# Substitutions in a minibinder for a leucine-rich repeat protein

One arginine stands out on the target, a leucine-rich repeat (LRR)-containing protein from a Verrucomicrobiales bacterium. Acidic side chains gather around it from the starting design, a two-helix minibinder of 69 residues. All structures and binding outcomes here are computational estimates, and none has been measured.

Target: MKQLLLICAVVALVGCGKATKEKGAQIKAAADDRAVAEKKATETATIPQQPKTTSEKLITDPIVEKAIREKLKKPTGELTKADYEKVTRLVLNGEGLTSLKELEKLTQLKTLYLIGNQLTSVKELEKLTQLTWLNLNGNKLTDVKGLENLDQLKDLDLYNNPDLTKAQVDQLQKALLNCKIHSNPTK

Starting design: SREREKERLKKELERLKQEDERFSEAVQRVLERDSLGKERRKQIQERAYREMSKMQYEYDETLDRLEAL

Predicted structure:
Amino acid sequence: MKQLLLICAVVALVGCGKATKEKGAQIKAAADDRAVAEKKATETATIPQQPKTTSEKLITDPIVEKAIREKLKKPTGELTKADYEKVTRLVLNGEGLTSLKELEKLTQLKTLYLIGNQLTSVKELEKLTQLTWLNLNGNKLTDVKGLENLDQLKDLDLYNNPDLTKAQVDQLQKALLNCKIHSNPTK
Amino acid sequence: SREREKERLKKELERLKQEDERFSEAVQRVLERDSLGKERRKQIQERAYREMSKMQYEYDETLDRLEAL
């Protein structure tokens, strides 16, 4: 009976349209309030750029930059090393990310949410040694190299990564004895 | 008191974590059904990821409040 209740809640959320039944906590529209403020701030973003050829290739992901600015409440101005060091939690779900290069600078991250991206590798996370909670649900990981030395990791979600194998998850679990790893490898 | 509020927020974090785990497991069971076509599977995944994102924003806000104490 209780398992049916959970399944019905998922079906209601993803297709049936009767999702409001036990959703007492769902509608915190705090993100909506913030989105409205952000929309107004970007209305005059047609400023001429200052293209200096000396910084020819900045590998800057505007999705990651936007998330950092929102977390820090710093919508404009230069992001400094001190700013990056203030970021301890970041939510980057469903952004279509294929690279984590920019995250290497966020060495103080404790919580990182990356649900539903296009990631095939997480090697860039190897130096984020303060991570305690990492969610990689619904990516395209083919290995978990980079995670084996994250000794402070307590919770890792690897659900719905169809190319991960049971052997890879088991090997990672042996390296992370104190971590609860959620996974569903089919191979 | 400050200590009571900290305890309340810790209990709320635990509740939110449990809700996230239950939702994630329920989505997993739906996605494992053999009768799903590719398009339906994609639709379910996209909706599920949006809902998980909402829950994680709530979790993150609750953590911010706890850390401010």

That arginine is R89. The binder's second helix runs from target G138 and I115 past Y113 to R89 and K71, while its first helix meets target W133, Y159, V10 and L13. Each mutant is made from the running best, initially the starting design, and compared with it.

## R15K/A48P/E58R

What does R15K/A48P/E58R do to binding?

Prediction: Decline. None of these binder positions has a steady target contact beforehand, yet the mutant has no reliable placement. Proline may disrupt the second helix, though its effect cannot be separated from the others. The starting design stays.

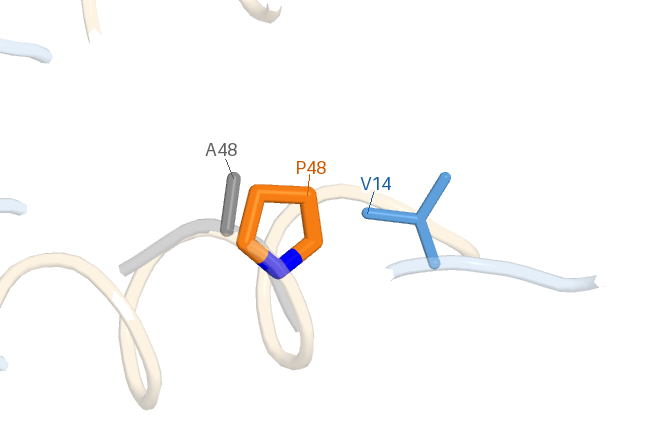
A48P, overlaid on the earlier pose near target V14, with the old side chain gray, the new one orange and the target blue. Here and below, any dashes link polar atoms that lie close in one sampled model; only those that persist from model to model count as bonds in the text.

## D20E/Q28N/D60E

Is D20E/Q28N/D60E a stronger binder than the running best?

Prediction: No, about equivalent. Binder E60 keeps the salt bridges to target K71 and R89, adding packing against R89 and Y113 and a hydrogen bond to Y113. Binder N28 still rests on target Y159 and gains a hydrogen bond to N160, while position 20 grazes target N135 instead of W133.

The pose also shifts, bringing binder R15 near the similarly charged target K2, which may offset the gains. These substitutions are not kept.

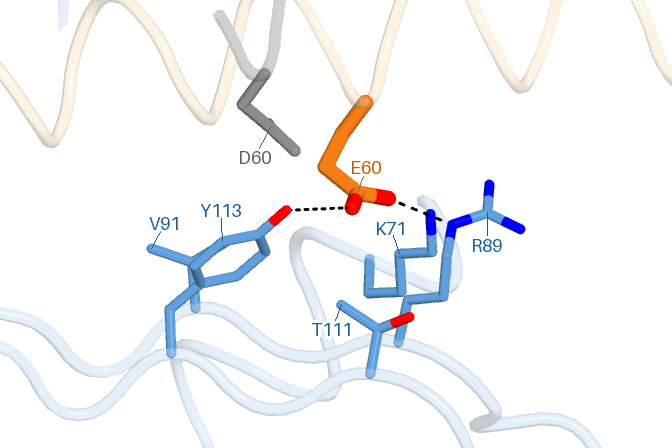
D60E with target K71, R89 and Y113.

## Q56N

Plainly put, does Q56N help or harm binding?

Prediction: It helps. Glutamine at this second-helix position lies against target Y113. Asparagine, one methylene shorter, keeps that contact and hydrogen-bonds to target N93, suggesting that its amide is better placed.

Elsewhere, binder R22 now meets target Q3, binder R47 meets target L13, and binder R40 hydrogen-bonds to the backbone of target V14. This mutant becomes the running best.

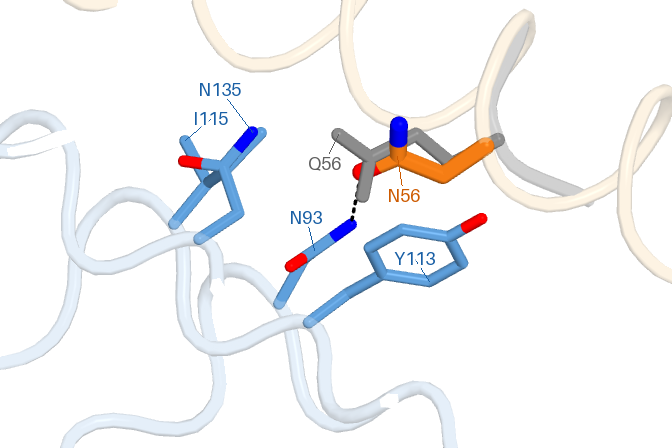
Q56N with target N93, Y113, I115 and N135.

## N56K

Does N56K weaken binding?

Prediction: Yes, greatly. Binder N56 bonds to target N93 and sits against Y113, whereas lysine leaves the complex without a dependable pose. A long, charged side chain probably fits poorly where a compact amide sits well. N56 stays.

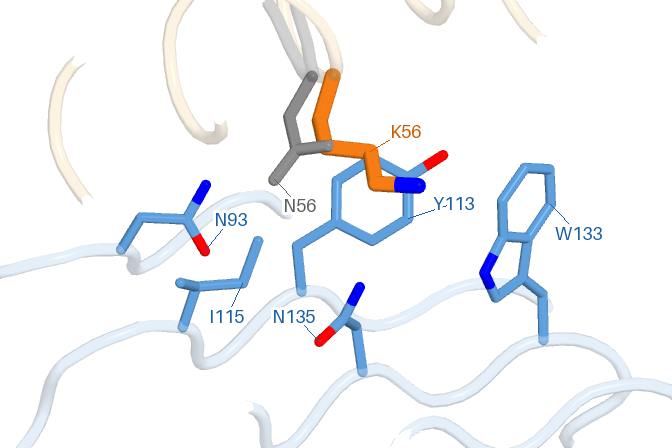
N56K with target N93, Y113 and W133.

## D64A

Does D64A damage the interface?

Prediction: Yes, binding likely suffers severely. Binder D64, late in the second helix, forms salt bridges with target K71 and R89. Alanine cannot pair with either charge, a plausible reason why no convincing complex emerges. D64 is retained.

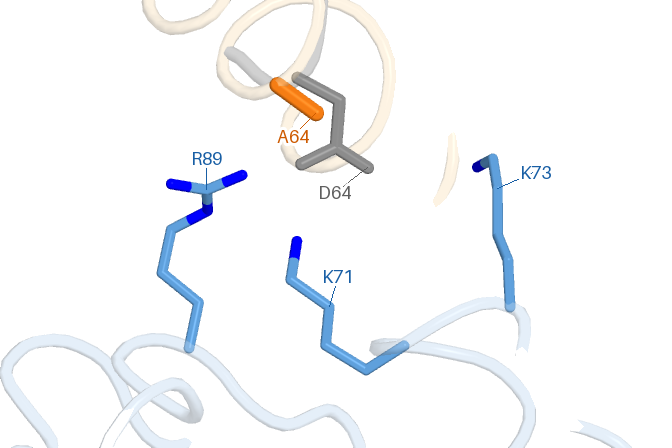
D64A, overlaid on the earlier pose, with target K71, K73 and R89.

## F23Y/R40E/R47E

Which verdict describes the effect of F23Y/R40E/R47E on binding?

Prediction: Decline, and a large one. Beforehand, binder F23 lies against target L6 and V10, binder R40 bonds to the backbone of target V14, and binder R47 touches target L13. The mutant's placement is uncertain. Glutamate cannot donate arginine's hydrogen bond, and the charge reversals may matter too, but no substitution is isolated. None is kept.

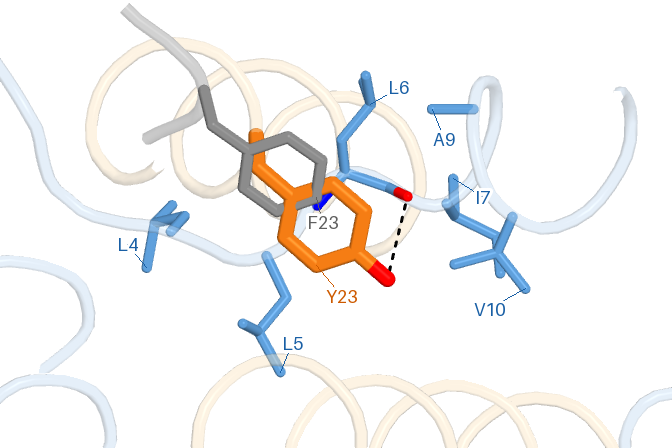
F23Y with target L6, V10 and their neighbours.

## R40I/N56W/Y59V

Does R40I/N56W/Y59V bind more strongly than the running best?

Prediction: No, more weakly. These second-helix residues originally meet the target at V14, at N93 and Y113, and at W133, respectively. The mutant settles into no trustworthy pose. Isoleucine offers no side-chain hydrogen bond, tryptophan may crowd its site, and valine may fall short of target W133. The running best is unchanged.

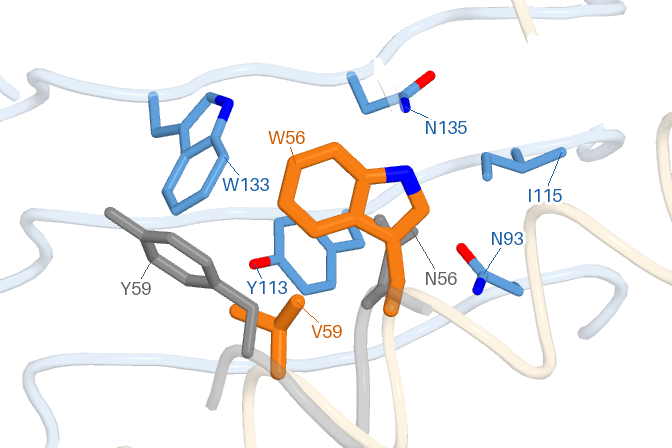
N56W and Y59V with target N93, Y113 and W133.

## K17M

Is binding weakened by K17M?

Prediction: Yes, sharply. Binder K17, on the first helix, only brushes target W133 and D155, yet with methionine the binder cannot be placed reliably. Losing a positive charge near target D155 may matter, although such light contacts hardly explain so large a drop. K17 stays.

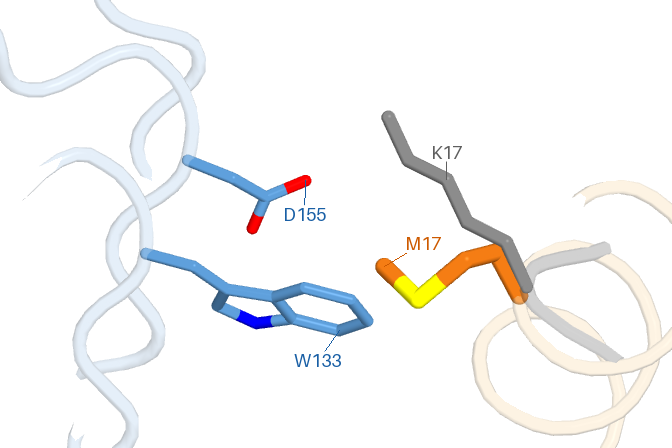
K17M, overlaid on the earlier pose, with target W133 and D155.

## Y49E

Does Y49E help binding or harm it?

Prediction: It harms it badly. Binder Y49, on the second helix, lays its ring across target I115, G116 and G138. Glycines leave loop backbone exposed, which suits a broad, flat side chain. Glutamate probably cannot cover that patch, and no credible pose results. Y49 is retained.

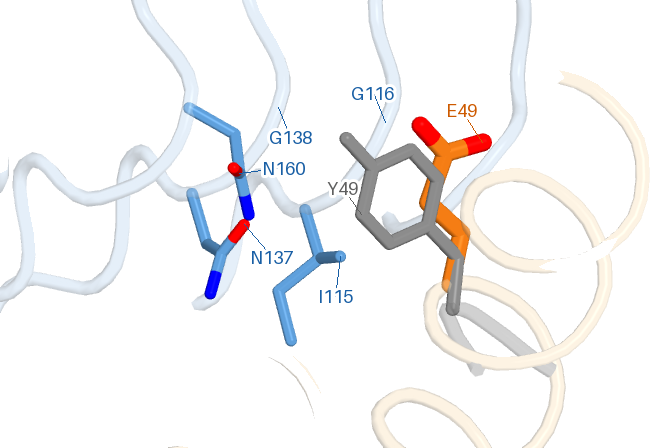
Y49E, overlaid on the earlier pose, with target I115, G116 and G138.

## R22K/Y57R/Y59F

Would R22K/Y57R/Y59F damage the interface?

Prediction: Yes, binding likely suffers. In the running best, binder R22 hydrogen-bonds to target Q3, while binder Y57 and Y59 rest on target V91 and W133. The mutant's contacts cannot be read with confidence. Putting a charge against valine is the most drastic change chemically, but the blame remains unassigned. The mutant is set aside.

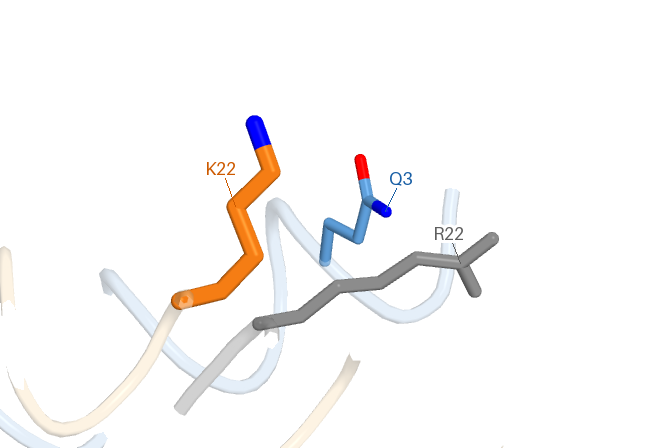
R22K with target Q3.

## R15S

What effect does R15S have on binding?

Prediction: None. Neither arginine nor serine at this first-helix position contacts the target steadily. The hydrogen bond from binder R40 to target V14 disappears, suggesting that it contributes little. R15S is not carried forward.

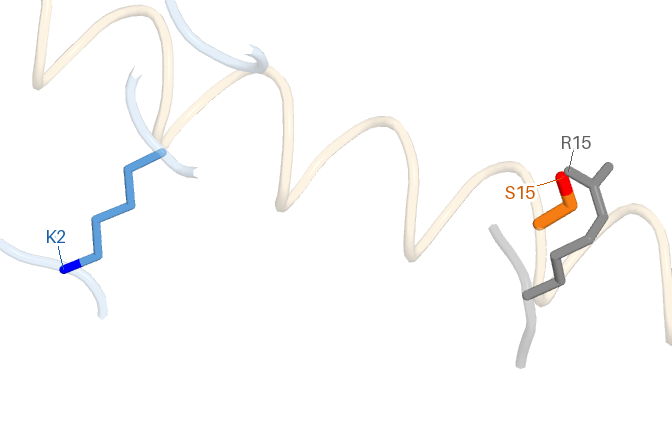
R15S with target K2.

## E19D/R47N/E67W

Is E19D/R47N/E67W a stronger binder than the running best?

Prediction: No, far weaker. Beforehand, binder E19 skims target K2 and L6, binder R47 meets target L13, and binder E67 forms a salt bridge with target R89. The mutant has no well-defined pose. Losing that bridge is a plausible cause, though it is not tested alone. All three substitutions are dropped.

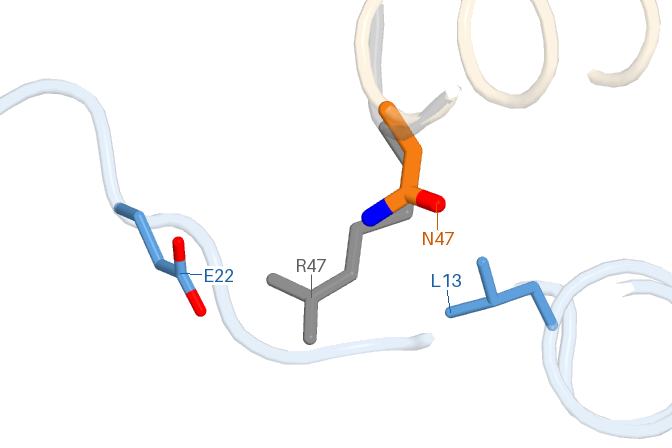
R47N, overlaid on the earlier pose, with target L13 and E22.

## L31R

Is L31R a help or a harm to binding?

Prediction: A harm. Binder L31, on the first helix, makes only glancing contact with target N160, and arginine leaves the docking uncertain. The contacts do not explain this result. L31 stays.

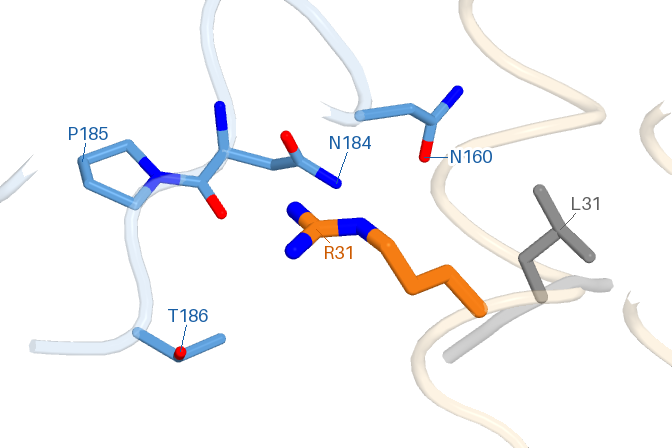
L31R, overlaid on the earlier pose, with target N160 and N184.

## F23Y/Y49F/S53A

Does F23Y/Y49F/S53A weaken binding?

Prediction: Yes, by a wide margin. Binder S53 hydrogen-bonds to target N93, which alanine's side chain cannot do. Binder position 49 keeps a ring but loses its hydroxyl, while position 23, previously against target L6 and V10, gains one. No reliable complex forms in the model. The lost hydroxyls may matter, but neither is isolated, and the running best stands.

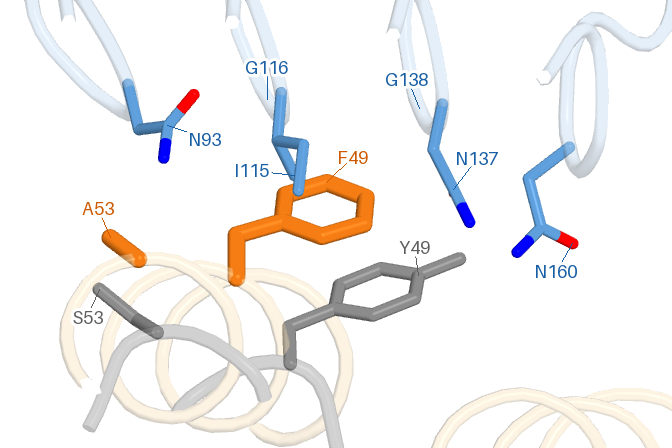
Y49F and S53A with target N93, I115, N137 and G138.

## R22K/F23Y/L63A

Would you expect R22K/F23Y/L63A to damage the interface?

Prediction: No, it likely benefits binding greatly. Binder positions 22 and 23 let go of target Q3, L6 and V10, and A63 sits against target R89 as leucine does before it. The pose shifts: binder E21 meets target H182 and binder Y49 hydrogen-bonds to target N137, while binder Q28 loses a hydrogen bond to target N184.

The smaller alanine, or release of the target's N-terminal segment, may let the helices settle better on the repeats. R22K and F23Y each also occur in mutants predicted to bind worse, so credit goes to the combination, which becomes the running best.

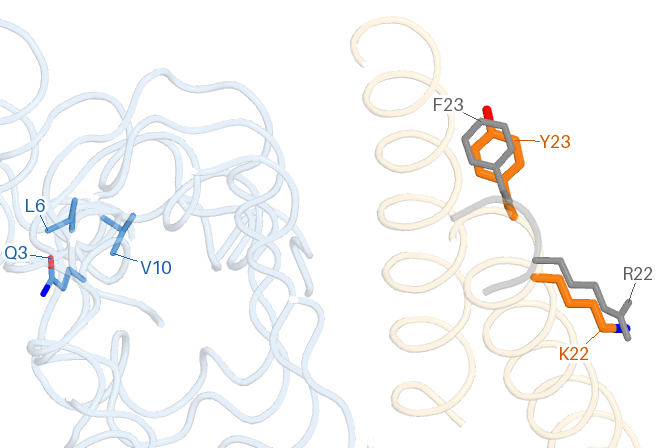
F23Y and R22K with target Q3, L6 and V10.

## E25R/D60G/E67R

What verdict sums up the effect of E25R/D60G/E67R on binding?

Prediction: Decline, a steep one. Binder D60 pairs with target K71 and R89, binder E67 pairs with R89 too, and binder E25 lightly touches target Y159 and H182. The mutant lacks a dependable pose. Glycine removes a charge and may loosen the helix, while arginine at 67 may repel target R89. These substitutions are not kept.

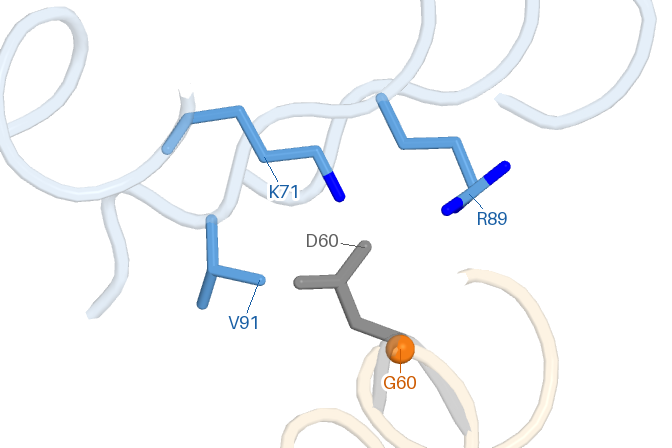
D60G, overlaid on the earlier pose, with target K71, R89 and V91.

## What this target wants from a binder

The best design overall is R22K/F23Y/Q56N/L63A. Its modelled interface is confident, and it is predicted to bind far better than the start.

Final design: SREREKERLKKELERLKQEDEKYSEAVQRVLERDSLGKERRKQIQERAYREMSKMNYEYDETADRLEAL

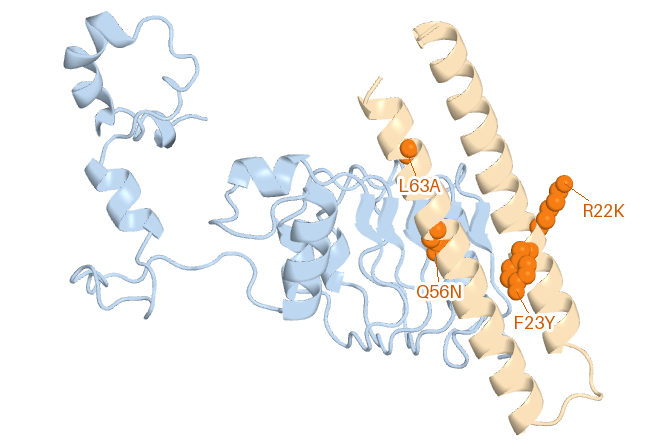
The whole final complex, with the target pale blue, the binder pale orange and side chains that differ from the start as orange spheres.

The predictions favor acidic side chains at binder positions 60, 64 and 67, facing the target's K71 and R89 patch. The evidence is most direct for D64, and glutamate appears tolerated at 60. They also favor a short amide at 56 and, less certainly, serine at 53, both bonding to target N93. Tyrosine suits position 49, over the target's I115, G116 and G138, while binder M52, Y57 and Y59 cover target I115, V91 and W133. Alanine suffices at 63 alongside K22 and Y23.

On the first helix, the favored design pairs binder K17 with target D155 and binder E21 with target K180, and sets binder Q28 against target Y159 and N160. A grip on the target's N-terminal segment appears dispensable.

The predictions argue against removing the acids near target R89, putting long or bulky side chains at binder position 56, or placing glutamate at 49, methionine at 17 or arginine at 31. More tentatively, they also disfavor proline within the second helix.